Engineer: What surface does the binder cover on this target, a PRC-barrel domain-containing protein from Rhodobacterales?

Analyst: The modelled site spans strands and neighbouring loops, with a mix of charged, polar and hydrophobic residues and several glycines. Every structure and outcome here comes from computation, not from laboratory measurement.

Engineer: The target sequence is: MTTGNHNLIAANDVSGTAVYGADNSKVGSIDRVMIDKRSGKVAYAVMTFGGVLGIGGSERPVPWNTLTYDTDLGGYKTSITEDQLKTAPQSQSGWENDRDWETRTHQTYGTQPYWI

The starting antibody Fv, numbered sequentially along each chain, is: VH: QVQLTESGPGLVAPSQSLSITCTVSGFSRNNYVDHWVRQPPGKGLEWLVVIFNEGQTAYNSALKSRLSISKDNSKSQVFLKMNSLQTDDTAMYYCARENYLKYWGQGTTLTVSS VL: DIELTQSPATLSVTPGDSVSLSCRASQSIDDGLHWYQQKSHESPRLLIKYASRLMSGIPSRFSGSGSGTDFTLSINSVETEDFGMYFCQQAYGESFTFGGGTKLEIK

This is the structural model for those sequences.
């Protein structure tokens, strides 16, 4: 199994991994990752937040570079604030092909888009 | 292939306690949650409780005083215990896995009758 | 906690009809609404997660829409295997809540 001593994680094991806020409380979990076909880079984590103990709630794609793995927590820490999550555009069907939606998402999180 | 299978006593008397077991096979991820949901005959679904792989739990507040959930990861089993059974606890009991209840067992019927 | 109201309670249709089932939340739940099908004598089956994302293996005649408080499950050209109960469910709040269900039955 993947542990905190390894630099690699299987894509399947990213799914279900907890996401923690600045105070180390669980704020959500990762459902899946989105990979840029051309570069092979992970562009977004599609995470859920809110709900029962950080599961369920609502689904939001977030830029991958807002997440940093924390070996002590066994999951990802996020720089994302609750206000950013509340104001981020909803992920509707087809969002991954909508450059305007993607641009607004990066603006909300203050991140540079992966395609620049 | 993911399979969930419930097993329980079938028939119990009022005021007794219930234990139901859910056995899970074919699931390979390390991060998951398990639920119990019940359905009285001819009625809708009622969520009961969730347990995380790490052991953290959340309960339906109306039933919390009578419910407990536990698990044995070495046997891939999740257990529901319910105390002080009454006739209106008669229902089909399901276990389910994932936060949006992707995988369901076939259910096990509990009848509470004197 | 968050109440889900499904309407109509029963919907009688002929195979080939297109139908819409409604689920209304007592407060905004963003896209945190899931749809389940339960056929007679079977366990529920997840059809759609997060309001509009169709699960793998579910026929494309099923679709979901809505956000906030008003959600719709649509079935384009109902087939005989589609008859049964449909439940909406949320986990946006502090517990998991199911709607009362809509029975889709043959006319």
């Amino acid at each position: 199994m993947t542990t905190g001593n390894h630099n690699l994680i299987a894509a399947n094991d990213v799914s279900g991994t907890a996401v923690y806020g600045a105070d180390n409380s669980k704020v959500g979990s990762i459902d899946r990752v989105m990979i840029d076909k051309r570069s092979g880079k992970v562009a977004y984590a599609v995470m859920t937040f809110g709900g029962v103990l950080g599961i369920g709630g609502s689904e939001r794609p977030v830029p991958w570079n807002t997440l940093t793995y924390d070996t002590d927590l066994g999951g990802y820490k996020t720089s994302i604030t609750e206000d950013q999550l509340k104001t981020a555009p909803q992920s509707q069907s087809g969002w991954e092909n909508d450059r305007d939606w993607e641009t607004r998402t990066h603006q909300t999180y203050g991140t540079q888009p992966y395609w620049i | 292939q993911v399979q969930l299978t419930e097993s329980g006593p079938g028939l119990v008397a009022p005021s007794q306690s219930l234990s139901i077991t859910c056995t899970v096979s074919g699931f390979s991820r390390n991060n998951y949650v398990d639920h119990w949901v019940r359905q009285p005959p001819g009625k809708g679904l009622e969520w009961l409780v969730v347990i995380f792989n790490e052991g953290q739990t959340a309960y339906n507040s109306a039933l919390k005083s009578r419910l407990s959930i536990s698990k044995d990861n070495s046997k891939s089993q999740v257990f529901l215990k319910m105390n002080s059974l009454q006739t209106d606890d008669t229902a089909m009991y399901y276990c389910a896995r994932e936060n949006y209840l992707k995988y369901w067992g076939q259910g096990t019927t509990l009848t509470v009758s004197s | 906690d968050i109440e889900l109201t499904q309407s109509p309670a029963t919907l009688s249709v002929t195979p080939g009809d297109s139908v819409s089932l409604s689920c209304r939340a007592s407060q905004s739940i963003d896209d945190g609404l899931h749809w389940y099908q339960q056929k007679s004598h079977e366990s529920p089956r997840l059809l759609i997660k997060y309001a509009s994302r169709l699960m793998s293996g579910i026929p494309s005649r099923f679709s979901g829409s809505g956000s906030g408080t008003d959600f719709t499950l649509s079935i384009n050209s109902v087939e005989t295997e589609d008859f049964g109960m449909y439940f909406c469910q949320q986990a946006y709040g502090e517990s998991f809540t199911f709607g009362g269900g809509t029975k889709l039955e043959i006319k």

The first mutant carries VL G32L, Y50M, G93D and E94Y, across all three VL loops. What do the old residues touch, and is this an improvement or a regression?

Analyst: The starting design cannot be placed reliably on the target, so its contacts are unknown. The prediction is a regression. The mutant's placement is also uncertain, and the start remains the current lead.

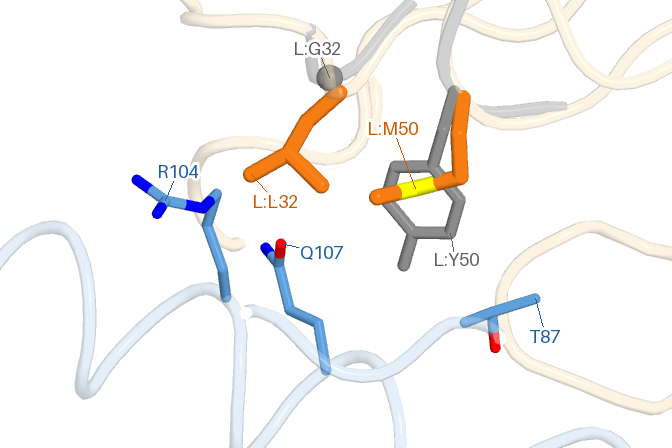
VL Y50M and G32L are shown with the old binder laid onto the new pose, old side chains in gray, new ones in orange, and target T87, R104 and Q107 in blue. Only one of the repeated predictions is pictured each time, with dashes for its possible hydrogen bonds; some don't hold up in repeat predictions, and the text doesn't count them.

Engineer: Do VL Y50K in CDR-L2 and A91Y in CDR-L3 make a stronger binder or a weaker one?

Analyst: A weaker one, as modelled. One site gains a charge and the other a ring, but neither has identifiable partners to explain the result.

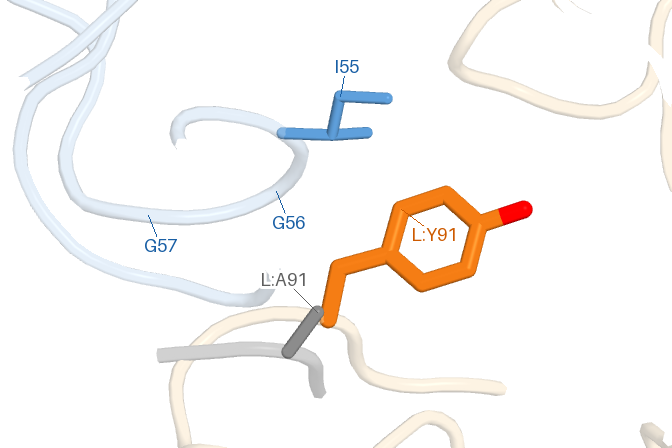
VL A91Y is shown with target I55, G56 and G57.

Engineer: Could VH R29I in CDR-H1 and F52Y in CDR-H2 cost the binder some grip?

Analyst: Yes, the predicted grip loosens. A charge goes and a hydroxyl arrives, with the binding geometry still unresolved.

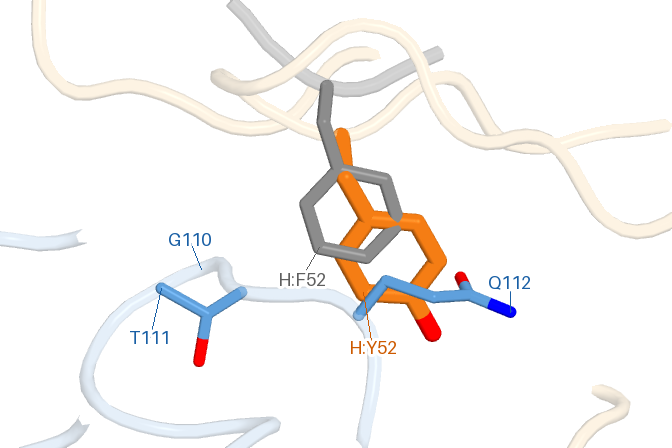
VH F52Y appears with target G110, T111 and Q112, the old binder laid onto the new pose.

Engineer: Is VH F52W with VL D31P, in CDR-L1, an improvement or a regression?

Analyst: A computed regression. Tryptophan adds bulk and proline restricts the backbone, but there are no dependable contacts to show whether either matters.

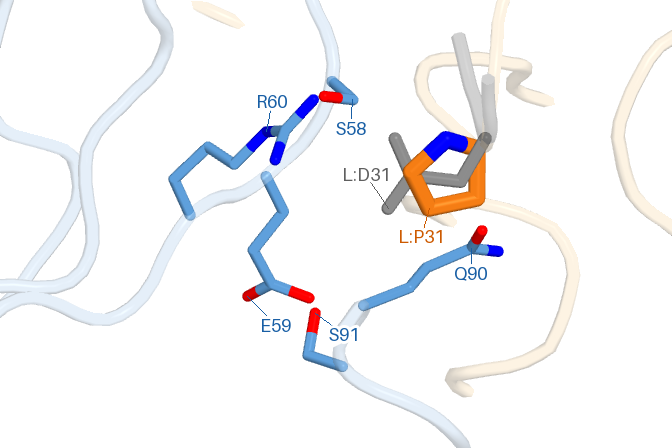
VL D31P is shown with target S58, E59, R60, Q90 and S91.

Engineer: VL Y50E and Y92L replace two tyrosines. Stronger or weaker?

Analyst: Weaker, by prediction. An acid and an aliphatic side chain leave the placement unsettled and the cause unknown.

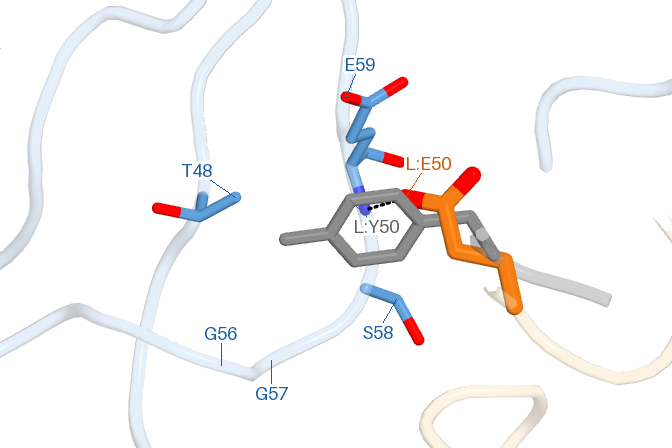
VL Y50E is shown with target T48 and G56 through E59.

Engineer: Could VH R29N and N31S, both in CDR-H1, loosen the hold?

Analyst: Yes, it is expected to loosen. Both side chains become shorter and stay polar, but what they face is unclear.

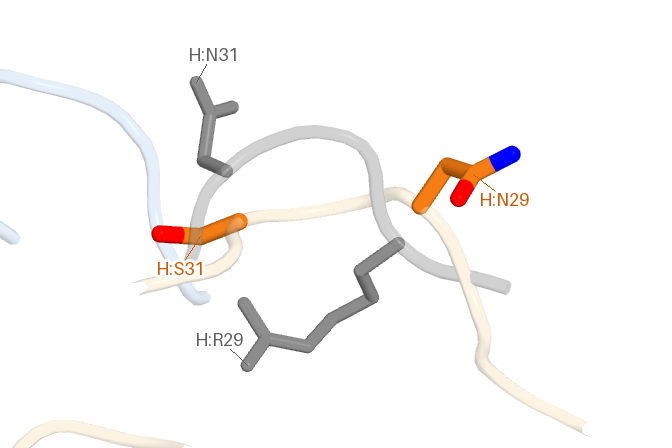
VH R29N and N31S appear with the old binder laid onto the new pose and no target residue close enough to draw.

Engineer: Take VH R29Q, Q56W and N99Y, one in each VH loop, plus VL R53D. Does binding improve or regress?

Analyst: It regresses in the model. The binder becomes more negative and more aromatic, with no trustworthy pose to connect either change to the result.

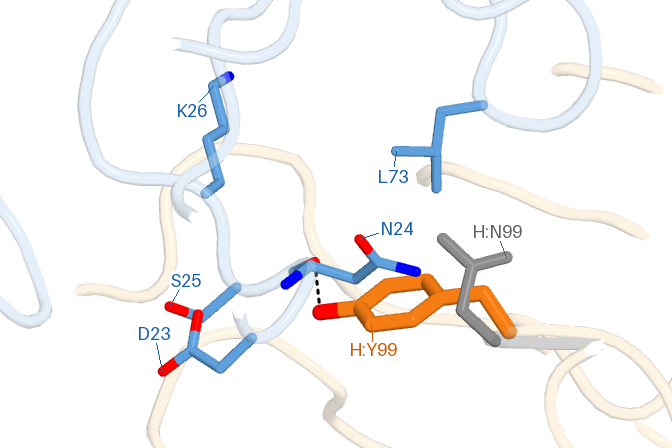
VH N99Y appears with target D23 through K26 and L73, the old binder laid onto the new pose.

Engineer: Which describes VH F52M with VL G32K, stronger or weaker?

Analyst: Weaker is the prediction. Flexible side chains replace a ring and a glycine, and their partners cannot be assigned.

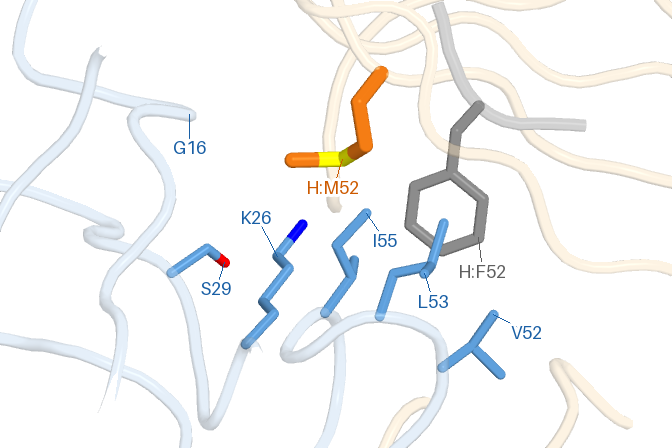
VH F52M is shown with target residues including V52, L53 and I55.

Engineer: Might VH N99Y with VL Y50H cost some grip?

Analyst: Yes, the modelled grip slackens. The new rings have no reliable position against the target, so the reason stays open.

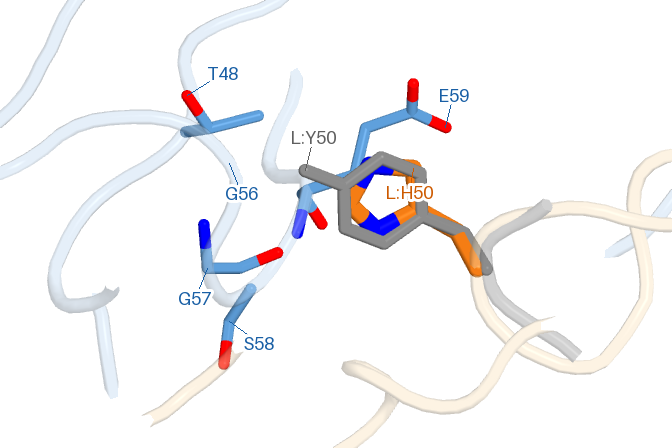
VL Y50H is shown with target T48 and G56 through E59.

Engineer: Is VH N99H with VL E94W, one edit in each CDR3, an improvement or a regression?

Analyst: A predicted regression, again without interpretable contacts. The current lead is still the unedited start.

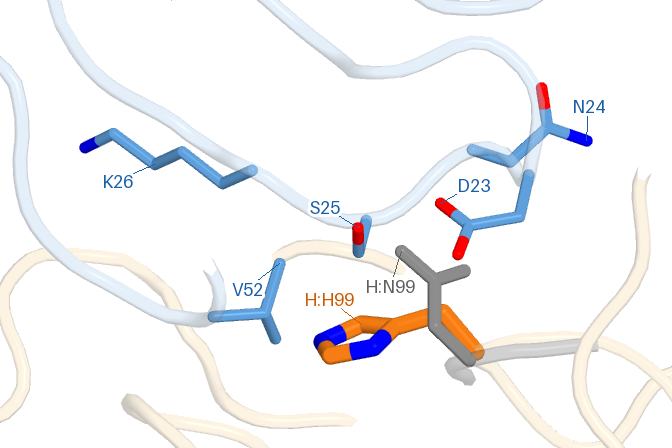
VH N99H appears with target D23 through K26 and V52, the old binder laid onto the new pose.

Engineer: VH V33N in CDR-H1 and Y100R in CDR-H3 also replace residues with unknown contacts. A stronger binder or a weaker one?

Analyst: A stronger one, as predicted, and both edits enter the current lead. There is now a pose to read. VH N33 grazes target I55, and VH R100 lightly meets target I55 and G56. Polar side chains may suit the accessible backbone of this glycine-rich loop, but such faint contacts explain little, and neither edit can take the credit alone.

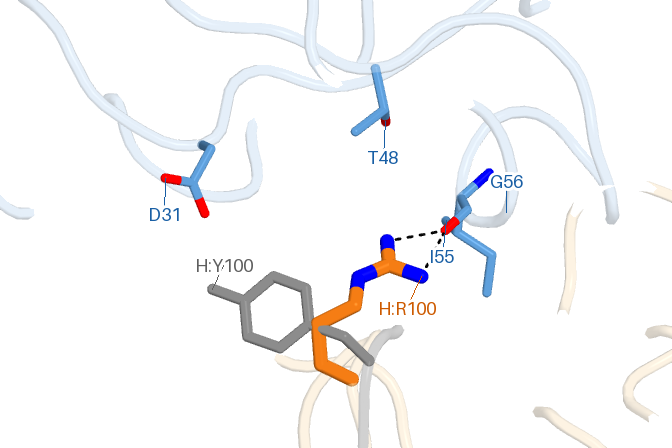
VH Y100R is shown with target D31, T48, I55 and G56.

Engineer: What do VH F52W and VL D30N replace, and could they cost grip?

Analyst: VH F52 rests against target V52, L53 and I55. VL D30, in CDR-L1, hydrogen-bonds to target S58 and forms a salt bridge with target R60. The predicted grip loosens greatly, so neither edit stays. The mutant no longer has a reliable pose. Neutral asparagine cannot keep the salt bridge, and tryptophan may be too bulky for the hydrophobic patch. Either or both could be responsible.

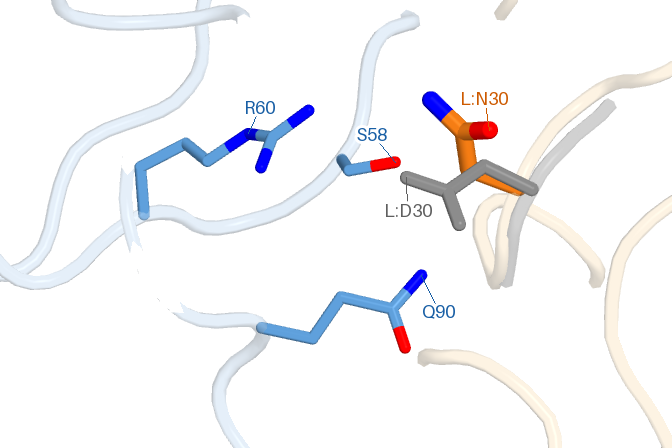
VL D30N appears with target S58, R60 and Q90, the mutant laid onto the earlier design's pose.

Engineer: What about VH F52L with VL Y50W, an improvement or a regression?

Analyst: VH F52 has those same hydrophobic partners, while VL Y50 lies against target T48, S58 and E59. The pair is a computed improvement and joins the current lead.

VH L52 keeps contact with target L53 and I55. VL W50 retains the tyrosine's partners, adds target G57 and hydrogen-bonds to target E59. Elsewhere, VH R29, N31 and A58 gain contact with target N12, G16 and L53 respectively, while VL R53 loses its salt bridge to target E59. Leucine may fit the branched hydrophobic side chains more comfortably, or the larger ring may cover the strand better. The two effects are not separated.

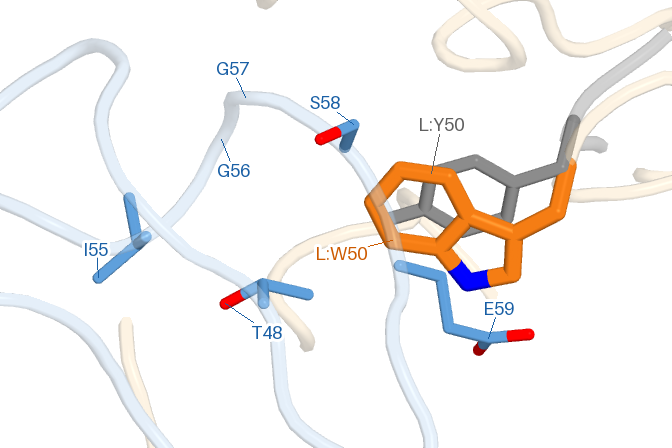
VL Y50W is shown with target T48 and I55 through E59.

Engineer: Now VH Q56E with VL W50Y, R53T and F96Y. Stronger or weaker?

Analyst: Beforehand, VH Q56 just brushes target L53, and VL W50 covers the strand as described. VL R53, in CDR-L2, pairs with target E96 but sits near the like charge of target R32. VL F96, in CDR-L3, contacts target V52 and I55. The mutant is predicted to be stronger, and all four edits carry forward.

VH E56 now lies against target L53. The restored VL Y50 contacts target T48, G56, S58 and E59, and hydrogen-bonds to the G56 backbone. VL T53 only skims target R32 and E59, and VL Y96 keeps V52 alone. VH N99 and R100 gain hydrogen bonds to the backbone of target I55 and G56 respectively, and VL D31 gains a salt bridge to target R60. VH R29 gives up its contacts with target N12 and D13 and its bond to the S15 backbone.

Less repulsion near target R32 and more bonds to the loop backbone plausibly outweigh the losses, though no single edit is isolated.

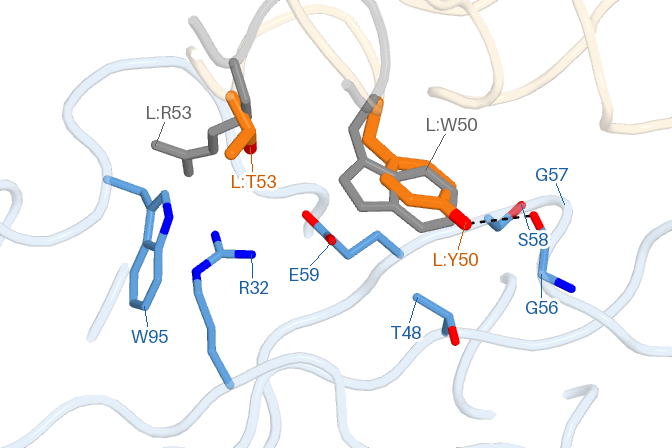
VL W50Y and R53T are shown with target R32, T48, G56 through E59 and W95.

Engineer: Could VH N31R and VL L33V cost some grip?

Analyst: Neither old residue, each in its chain's CDR1, touches the target consistently. Yes, the modelled grip loosens, and the current lead stands.

VH R31 reaches target G16, while VL V33 still has no regular partner. VH R29 contacts target N12, VH N30 bonds to target D13, and VL A91 makes a backbone bond with target V52. However, VH N99 and R100 lose their bonds to the loop backbone, and VL Y50 leaves target T48. The binder may be trading central contacts for less useful ones.

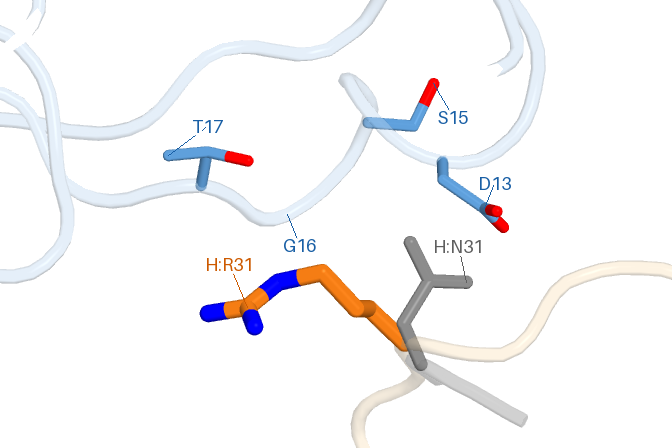
VH N31R appears with target D13, S15, G16 and T17, the old binder laid onto the new pose.

Engineer: Are VH R29H and G55D an improvement or a regression?

Analyst: VH R29 has only a glancing contact with target S15, and VH G55, in CDR-H2, has no persistent one. The mutant is predicted to perform on par, and the edits are not kept. Neither new residue engages the target steadily, which probably explains the tolerance.

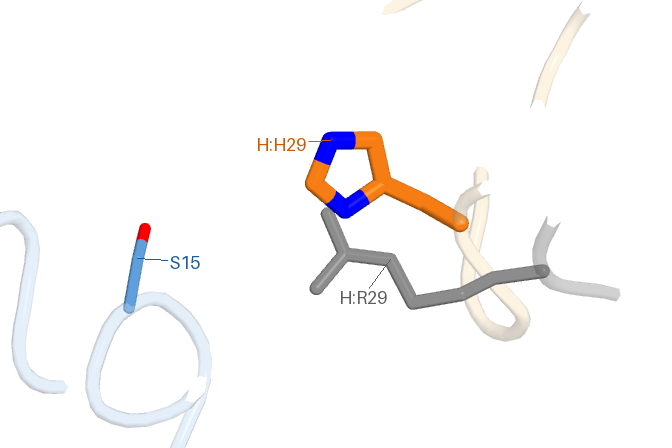
VH R29H is shown with target S15.

Engineer: Do VL A91V and E94Q make a stronger binder or a weaker one?

Analyst: VL A91 lightly touches target G51, V52, G56 and G57, and VL E94 grazes V52. The computed result is weaker, leaving the current lead unchanged.

VL V91 presses on target G56 and forms a backbone-to-backbone bond with G57, while VL Q94 brushes target G51 and V52. VH V50 gains contact with target I55, and VL D30 with target S58. VH R100 gains a salt bridge to target D31 but loses its bond to the G56 backbone. Valine's bulk may shift how the loop sits, although with so much gained, the contacts do not clearly explain the decline.

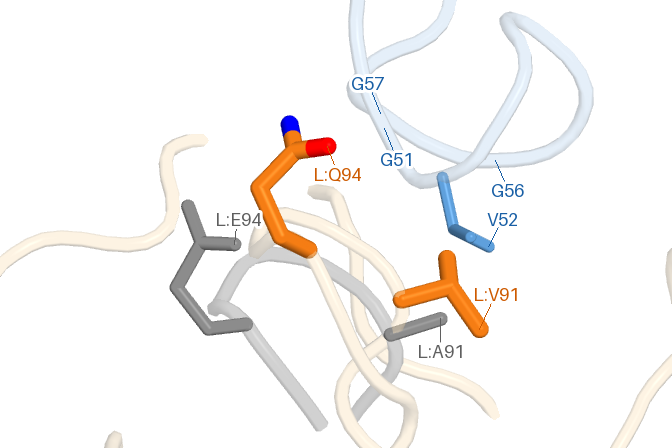
VL A91V and E94Q are shown with target G51, V52, G56 and G57.

Engineer: Could VH N31R with N99R loosen the hold?

Analyst: VH N31 has no stable partner, whereas VH N99 rests on target I55 and hydrogen-bonds to its backbone. Yes, the predicted hold loosens, and both edits are dropped.

VH R31 only grazes target S15. VH R99 contacts target D31 and I55, with a salt bridge to D31 and a hydrogen bond to T48, but the backbone bond is gone. VL S52 also loses contact with target S93. A short amide may suit this spot better than a long cation, but VH N31R also appears in another weaker mutant and could contribute.

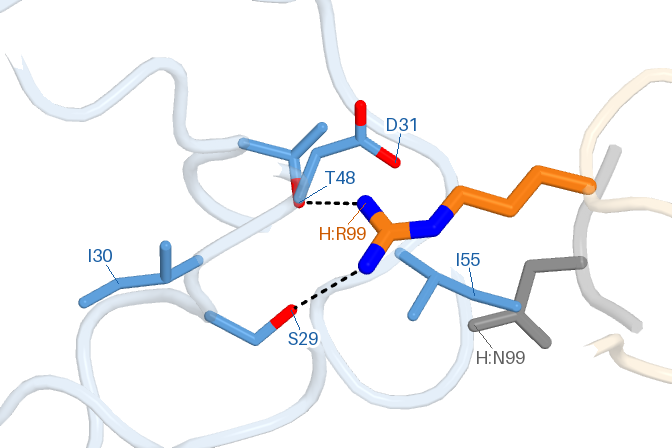
VH N99R is shown with target S29, I30, D31, T48 and I55.

Engineer: Which design is best overall?

Analyst: The one carrying VH V33N, F52L, Q56E and Y100R with VL R53T and F96Y, and with VL position 50 back at tyrosine. It is predicted to bind far better than the start, with moderate confidence in the interface. Its sequence is: VH: QVQLTESGPGLVAPSQSLSITCTVSGFSRNNYNDHWVRQPPGKGLEWLVVILNEGETAYNSALKSRLSISKDNSKSQVFLKMNSLQTDDTAMYYCARENRLKYWGQGTTLTVSS VL: DIELTQSPATLSVTPGDSVSLSCRASQSIDDGLHWYQQKSHESPRLLIKYASTLMSGIPSRFSGSGSGTDFTLSINSVETEDFGMYFCQQAYGESYTFGGGTKLEIK

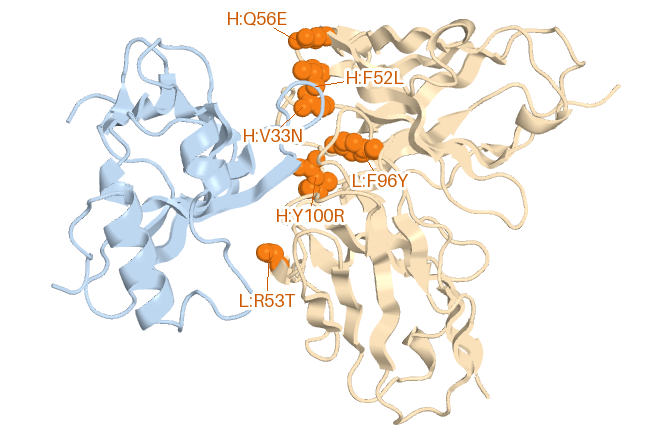
The final complex shows the target in pale blue and the binder in pale orange, with side chains that differ from the start as orange spheres.

Engineer: So what does this target want from a binder?

Analyst: The predictions favor covering the loop's hydrophobic side chains while hydrogen-bonding to its backbone. Aliphatic VH L52 meets target L53 and I55, VH E56 and A58 add contact with L53, and aromatic VL Y96 and Y92 cover target V52 and G57. Hydrogen-bond donors at VH N99 and R100 engage the backbone of target I55 and G56, and the VL G93 backbone pairs with that of target V52. An aromatic ring at VL position 50 spans target T48, S58 and E59.

They also favor acids at VL D30 and D31 facing target R60, and possibly a neutral residue at VL position 53 near target R32. Framework VL K49 pairs with target D31, though it too lies near R32.

From edits made only in combination, they argue against tryptophan at VH position 52, neutralizing VL D30, arginine at VH positions 31 and 99, and enlarging VL A91. They also disfavor gaining a salt bridge or a peripheral contact at the expense of hydrogen bonds to the backbone of target I55 and G56.